The target is a UspA domain-containing protein from Burkholderiales.

Target sequence: MTRILVPIEPEEPARTRSAIEQVVRMRRSDRVTVRLLRVQPKVSGHVAMLFSARELLELQLEAGAEDLQYAQRLLDLAGVPYASTVLVGRTAETIAMAARDYGCDRIVFGRDEPGLAGRIFGSLAQQVRQHLGASGDPQVIGS

Starting minibinder: MDVRKVVFKKAQKEFNRLVHETLKELAENGEEEAYEEFKSLVEDEESYELLFFLKFMEMLSETLKELEEEN

Predicted structure:
């Protein structure tokens, strides 16, 4: 059973499609589990003047759940079962920690659109590899 | 309907979009120095939180003004 983590950035729908297509292909040749992950940036700061800590957490978790809906629809259409997780934190660091905590074998990011758009996140896959260290486990797939 | 919460959710989506589009535009225009400065700004936790707060307050103010005009 191969455990796959799929981090989602809602502003990159083409990357999401690419990641889901890769996961669907992997399921043809292996038994897989799929976990979608959205990492919400912290926004506490001055906003805490208007919301309790509980309210703020609820709002961030709800927004993260909404951010996952496109990927969930793609997996539903493909008939692929999945779990979903929303976390709050620094994006690359939190992805690496989640992959270890869930015992993931692979992290699938998908491919950028052609051109410079892929540089906007500074190669999130590479940043995650740096947080994981030199072990090569989990395997980071995509760019 | 809690207007604060509705606006907060809209602001998160809009702010995330603005950050992404700004970086994309700077990269496509070849403005490497501005790209790196803006990227560094939004990756800094305190700066990100402040910029989000300003966007949220702008949208909240606009929404409250619209509701006042309807009444």

All structures and effects described here are computed predictions, and real binding may differ.

In the starting design, our first baseline, binder E45 forms a salt bridge with target K42, and F52 packs against target V43 and V47. Does E45R/F52S strengthen, weaken or preserve binding? It weakens it, by this estimate. R45 lies against the similarly charged target R90, and S52 makes no steady contact. Repulsion and lost hydrophobic packing could each contribute.

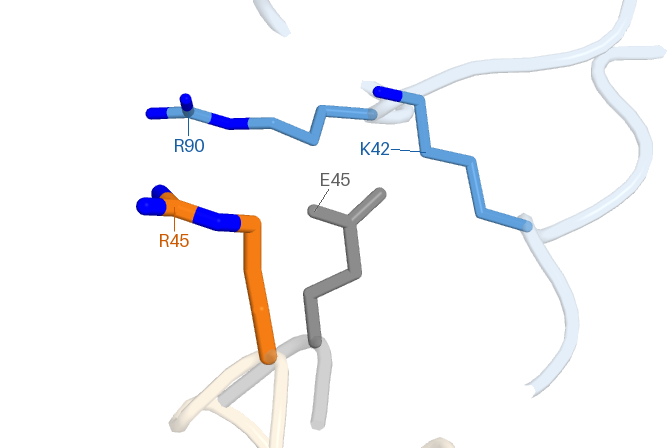
E45R near target K42 and R90, with the old side chain gray, the new one orange and target residues blue. Throughout, dashed lines are the polar contacts of just the one model drawn; the description keeps to bonds found in a majority of the models.

T22, in the binder's first helix, has no steady target contact. Is T22I likely to improve, impair or maintain binding? It likely improves it, and this mutant becomes the baseline. I22 makes no steady contact either, but binder F8, Q12 and A27 gain contacts with target Q60, Q40 and A117, respectively. The effect seems indirect, perhaps through how the binder's helices settle.

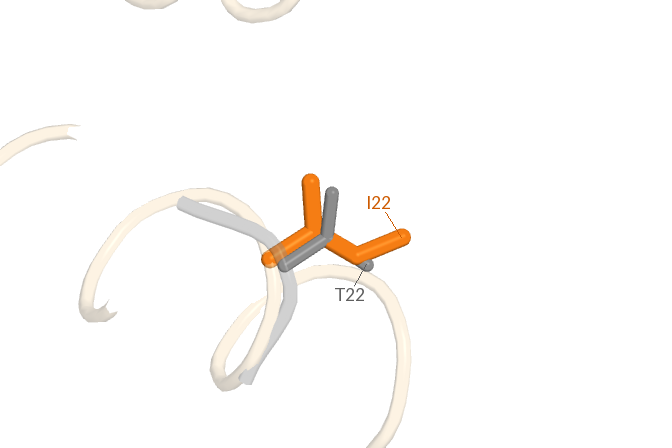
T22I, with no target residue close enough to draw.

Neighboring L23 also lacks steady target contact in this baseline. What happens when the binder carries L23I? Predicted binding deteriorates sharply, and the mutant cannot be reliably placed on the target. Contacts do not explain this, though isoleucine branches closer to the backbone and may fit this helix position poorly.

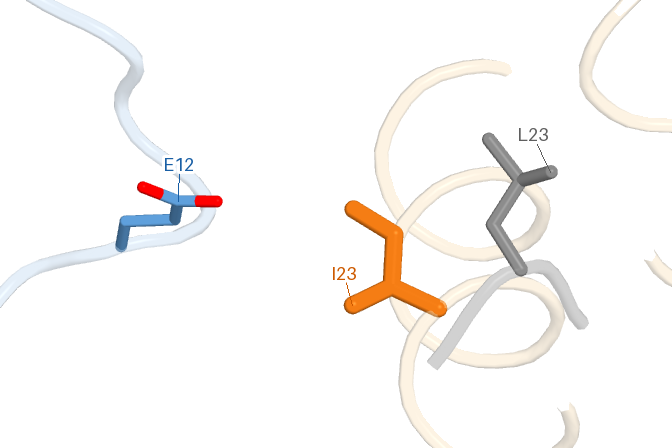
L23I, overlaid on the baseline's pose, near target E12.

Binder H20 rests against target E11 and E12, while E31, in a loop, has no steady contact. Should H20K/E31M be a priority to make? No, expected binding falls steeply, and no convincing bound arrangement emerges. Lysine might seem suited to those glutamates, but it may not replace the ring's packing. E31M could also be responsible.

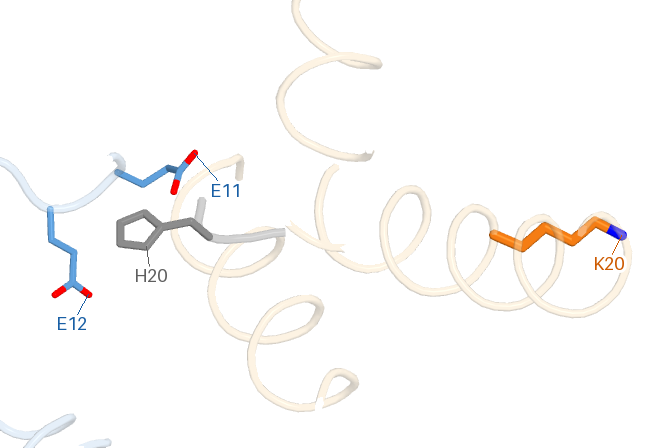
H20K, overlaid on the baseline's pose, near target E11 and E12.

Binder F8 nestles among target V43, V47, F51, L56, L59 and Q60, and Y35, in the second helix, touches target F121. Does F8Q/Y35E make the binder bind better? No, it is predicted to bind far worse, with its position on the target uncertain. Both substitutions put polar groups where rings met hydrophobic surface, so either could be costly.

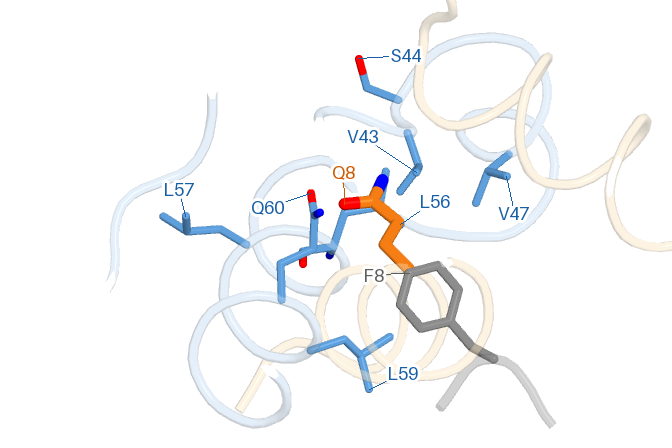
F8Q, overlaid on the baseline's pose, with target residues including V43, V47, L56 and L59.

Binder K13 forms a salt bridge with target E66, and Y35 lies against target F121. What is your estimate for K13F/Y35E: stronger, weaker or preserved binding? Much weaker, by this estimate. Neither new residue holds a target contact, and binder K5 and A27 lose packing too. Two large losses now share Y35E, which casts suspicion on it without isolating it.

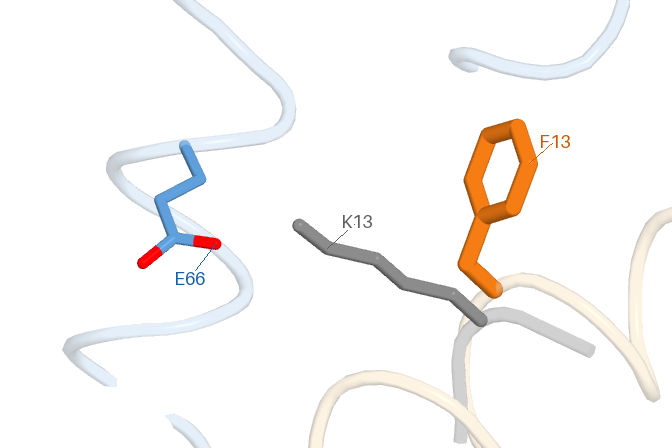
K13F near target E66.

Binder E32 packs against target I120, and F53, in the third helix, against target H46 and V47. Would E32D/F53M improve, impair or maintain binding? It likely impairs it. D32 makes a salt bridge with target R119 in place of the packing, M53 keeps the ring's partners, and binder A27 leaves target A117. Flexible methionine may cover that surface less well, and the new charge pair does not rescue the mutant.

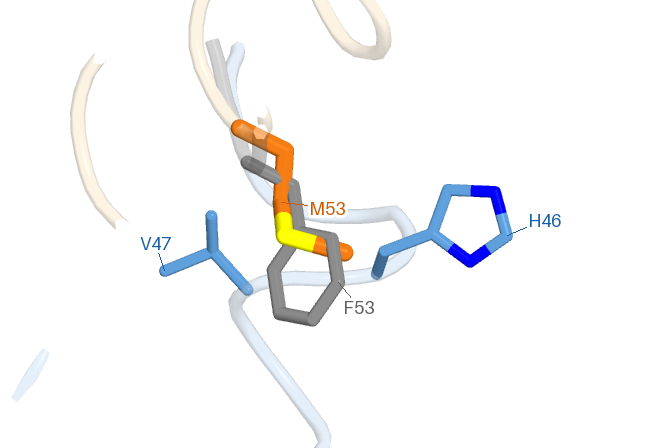
F53M near target H46 and V47.

Binder E45 packs on target K42 and pairs with the charges of K42 and R90. Binder E49 touches target V43 and hydrogen-bonds to the backbone of G45. What happens with E45D/E49L? Binding probably deteriorates greatly. The shorter D45 keeps only R90, L49 shifts to target S44, and binder Y48 loses target V43. Leucine's side chain cannot make the hydrogen bond, which may help loosen this region.

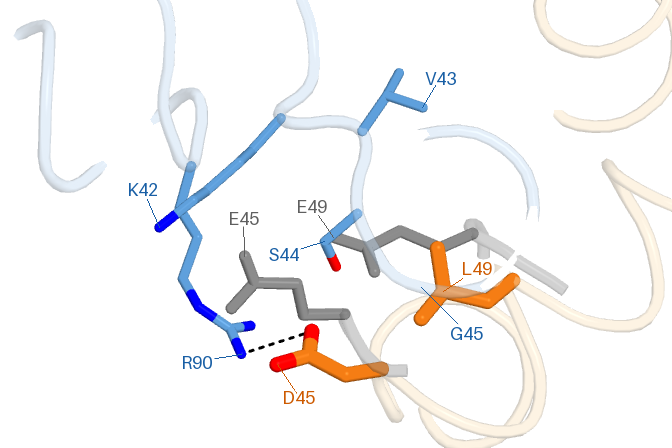
E49L and E45D near target K42, V43, S44, G45 and R90.

Consider binder E45 by itself, with its salt bridges to target K42 and R90. Does E45Q deserve priority? Not particularly, since predicted binding is about unchanged, and the baseline stays. Q45 hydrogen-bonds to the backbone of target K42 instead, suggesting that a neutral polar group of the same length can stand in for the charge.

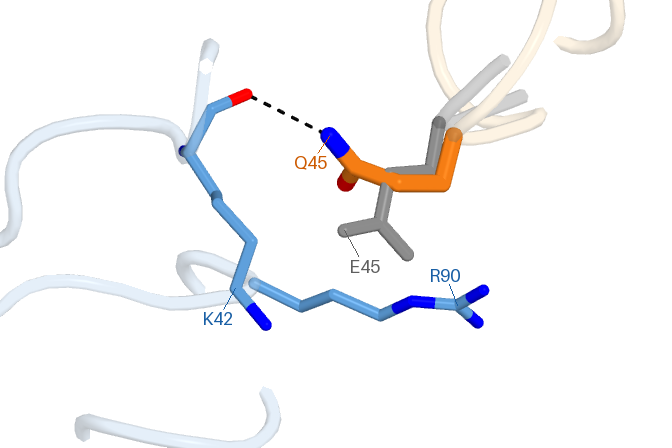
E45Q near target K42 and R90.

With binder Y35 still against target F121, and E45 paired with target K42 and R90, does Y35F/E45Q bind better? Yes, predicted binding goes up, and this is the new baseline. Q45 again bonds to the K42 backbone, F35 packs against target R119 and I120, and binder L23 and A27 meet target I120 and L116. Since E45Q alone changed little, Y35F probably supplies the gain. Without its hydroxyl, the ring may sit more comfortably on this largely hydrophobic patch.

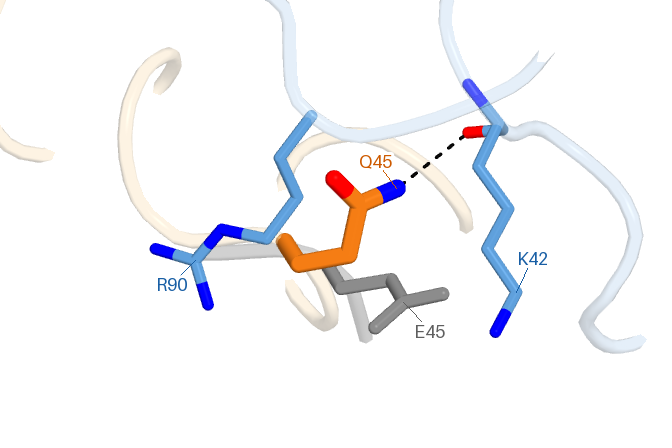
E45Q near target K42 and R90.

Binder R17 only grazes target E11, and L23 now packs against target I120. Does R17K/L23I strengthen, weaken or preserve binding? It weakens it greatly, by this estimate. K17 still grazes E11 and I23 still meets I120, so the contacts offer no explanation. The earlier result for L23I alone makes it the likelier cause.

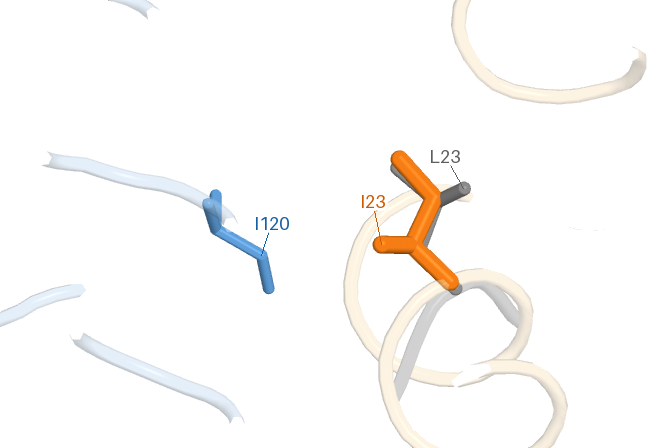
L23I near target I120.

Binder K9 lies along target L59 and forms a salt bridge with target E66, while A27 touches target L116. Should K9A/A27L improve, impair or maintain binding? It likely impairs it. A9 loses its hold on the target, while L27 touches target R119 as well as L116. The added packing may not repay the loss of lysine's chain and charge, or the leucine may itself crowd the site.

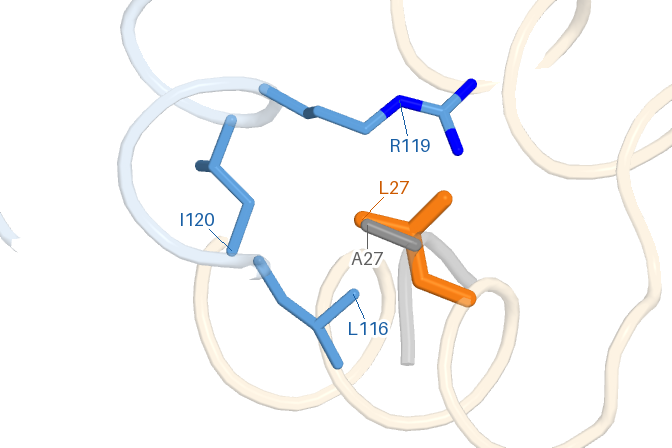
A27L near target L116, R119 and I120.

Binder K10 has no steady target contact, and Q12 hydrogen-bonds to target Q40. What happens with K10E/Q12L? Binding probably improves, and both substitutions join the baseline. E10 stays clear of the target, while L12 packs against target V43 and Q60, and binder N16 and R17 engage target E9 and E11. Leucine plausibly extends the hydrophobic cluster around binder F8, although K10E may contribute.

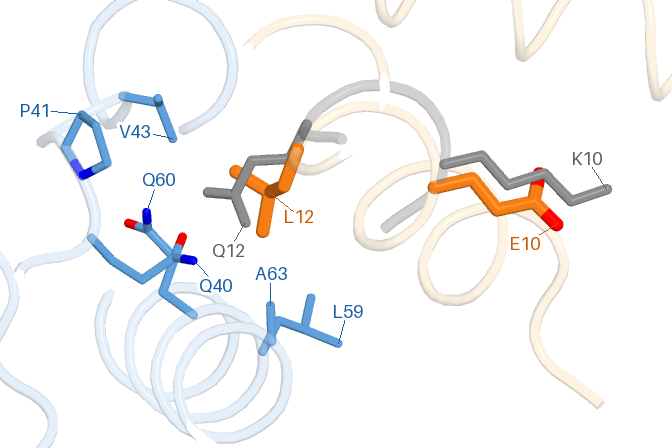
Q12L and K10E near target Q40, P41, V43, L59, Q60 and A63.

Binder R17 now packs against target E11, and F56 against target L50 and F51. Is R17Q/F56L one to prioritize? No, expected binding falls. Q17 and L56 only brush the target, binder L12 loses its packing, and N16 loses its bond to target E9. The smaller side chains may lack the necessary reach.

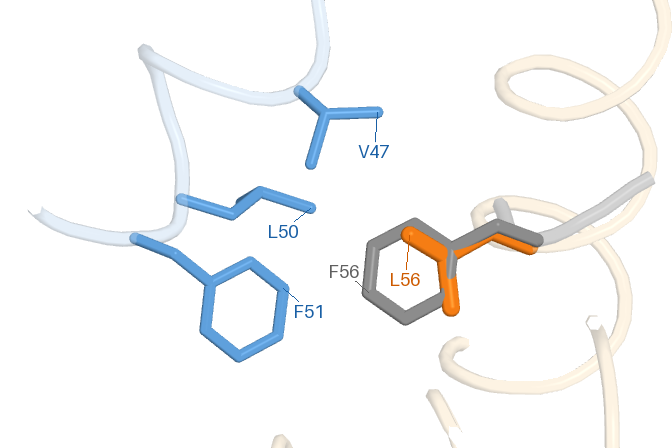
F56L near target V47, L50 and F51.

Binder R17 rests on target E11, and Q45 bonds to the backbone of target K42. Does R17Q/Q45E bind better? No, it is predicted to bind worse. E45 regains its salt bridges to target K42 and R90, but Q17 scarcely reaches E11, and binder N16 and H20 lose target E9. Glutamate and glutamine performed alike at 45 earlier, so R17Q is the likelier cause.

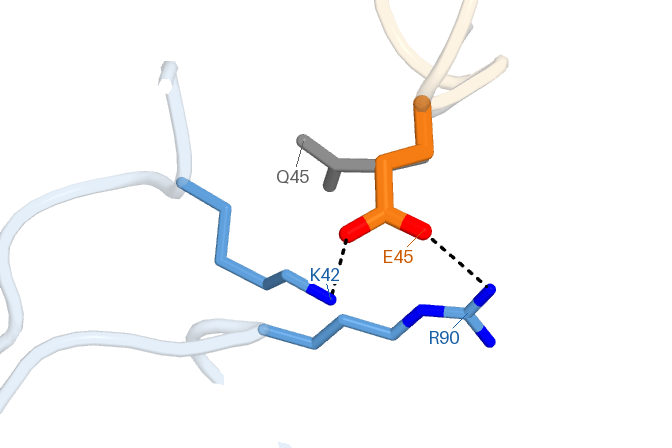
Q45E near target K42 and R90.

Binder R4 hydrogen-bonds to the backbone of target L50 and packs on target F51, while K24 touches target L116. Does R4K/K24R strengthen, weaken or preserve binding? It roughly preserves it, by this estimate, and the baseline stays. K4 packs on L50 and F51 without the hydrogen bond, while R24 bonds to the backbone of target E11 and pairs with target E12. The changes may offset each other, or both may be minor.

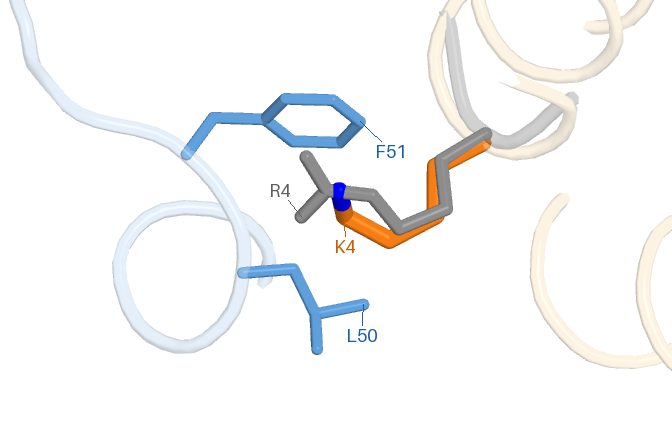
R4K near target L50 and F51.

The best design overall carries K10E/Q12L/T22I/Y35F/E45Q. It has a confidently modelled interface and is predicted to bind far better than the start.

Final sequence: MDVRKVVFKEALKEFNRLVHEILKELAENGEEEAFEEFKSLVEDQESYELLFFLKFMEMLSETLKELEEEN

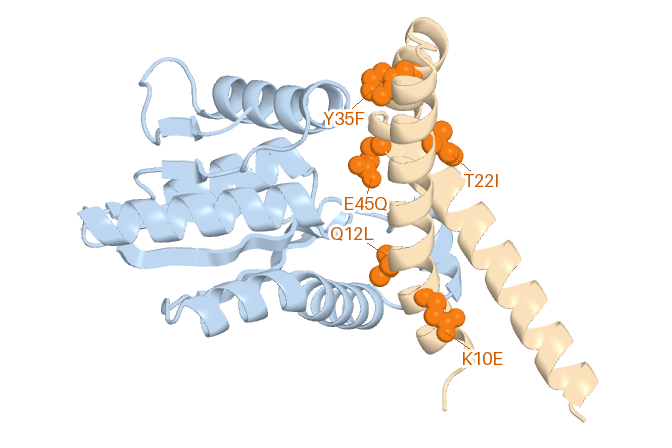
The final complex, with the target pale blue, the binder pale orange and side chains that differ from the start as orange spheres.

The predictions favor hydrophobic coverage of target V43, V47, L50, F51, L56 and L59, supplied by binder F8, L12, F52, F53 and F56, with Y48 on target P41 and V43. Near target R119 and I120, they favor phenylalanine at binder position 35, while I22 appears to help indirectly.

Polar contacts surround this core. The favored design keeps binder K5 and K9 opposite target E55, E62 and E66, and N16, R17 and H20 along the target loop holding E9, E11 and E12. Binder E49 bonds to the backbone of target G45, and position 45 accepts glutamine or glutamate.

The clearest substitution to avoid is L23I. Mutants that replaced interface aromatics with polar or nonaromatic residues, shortened K9 or R17, or put leucine at 49 also had weaker predicted binding, though each carried a second change. Throughout, the predictions favor preserving close packing over simply adding salt bridges.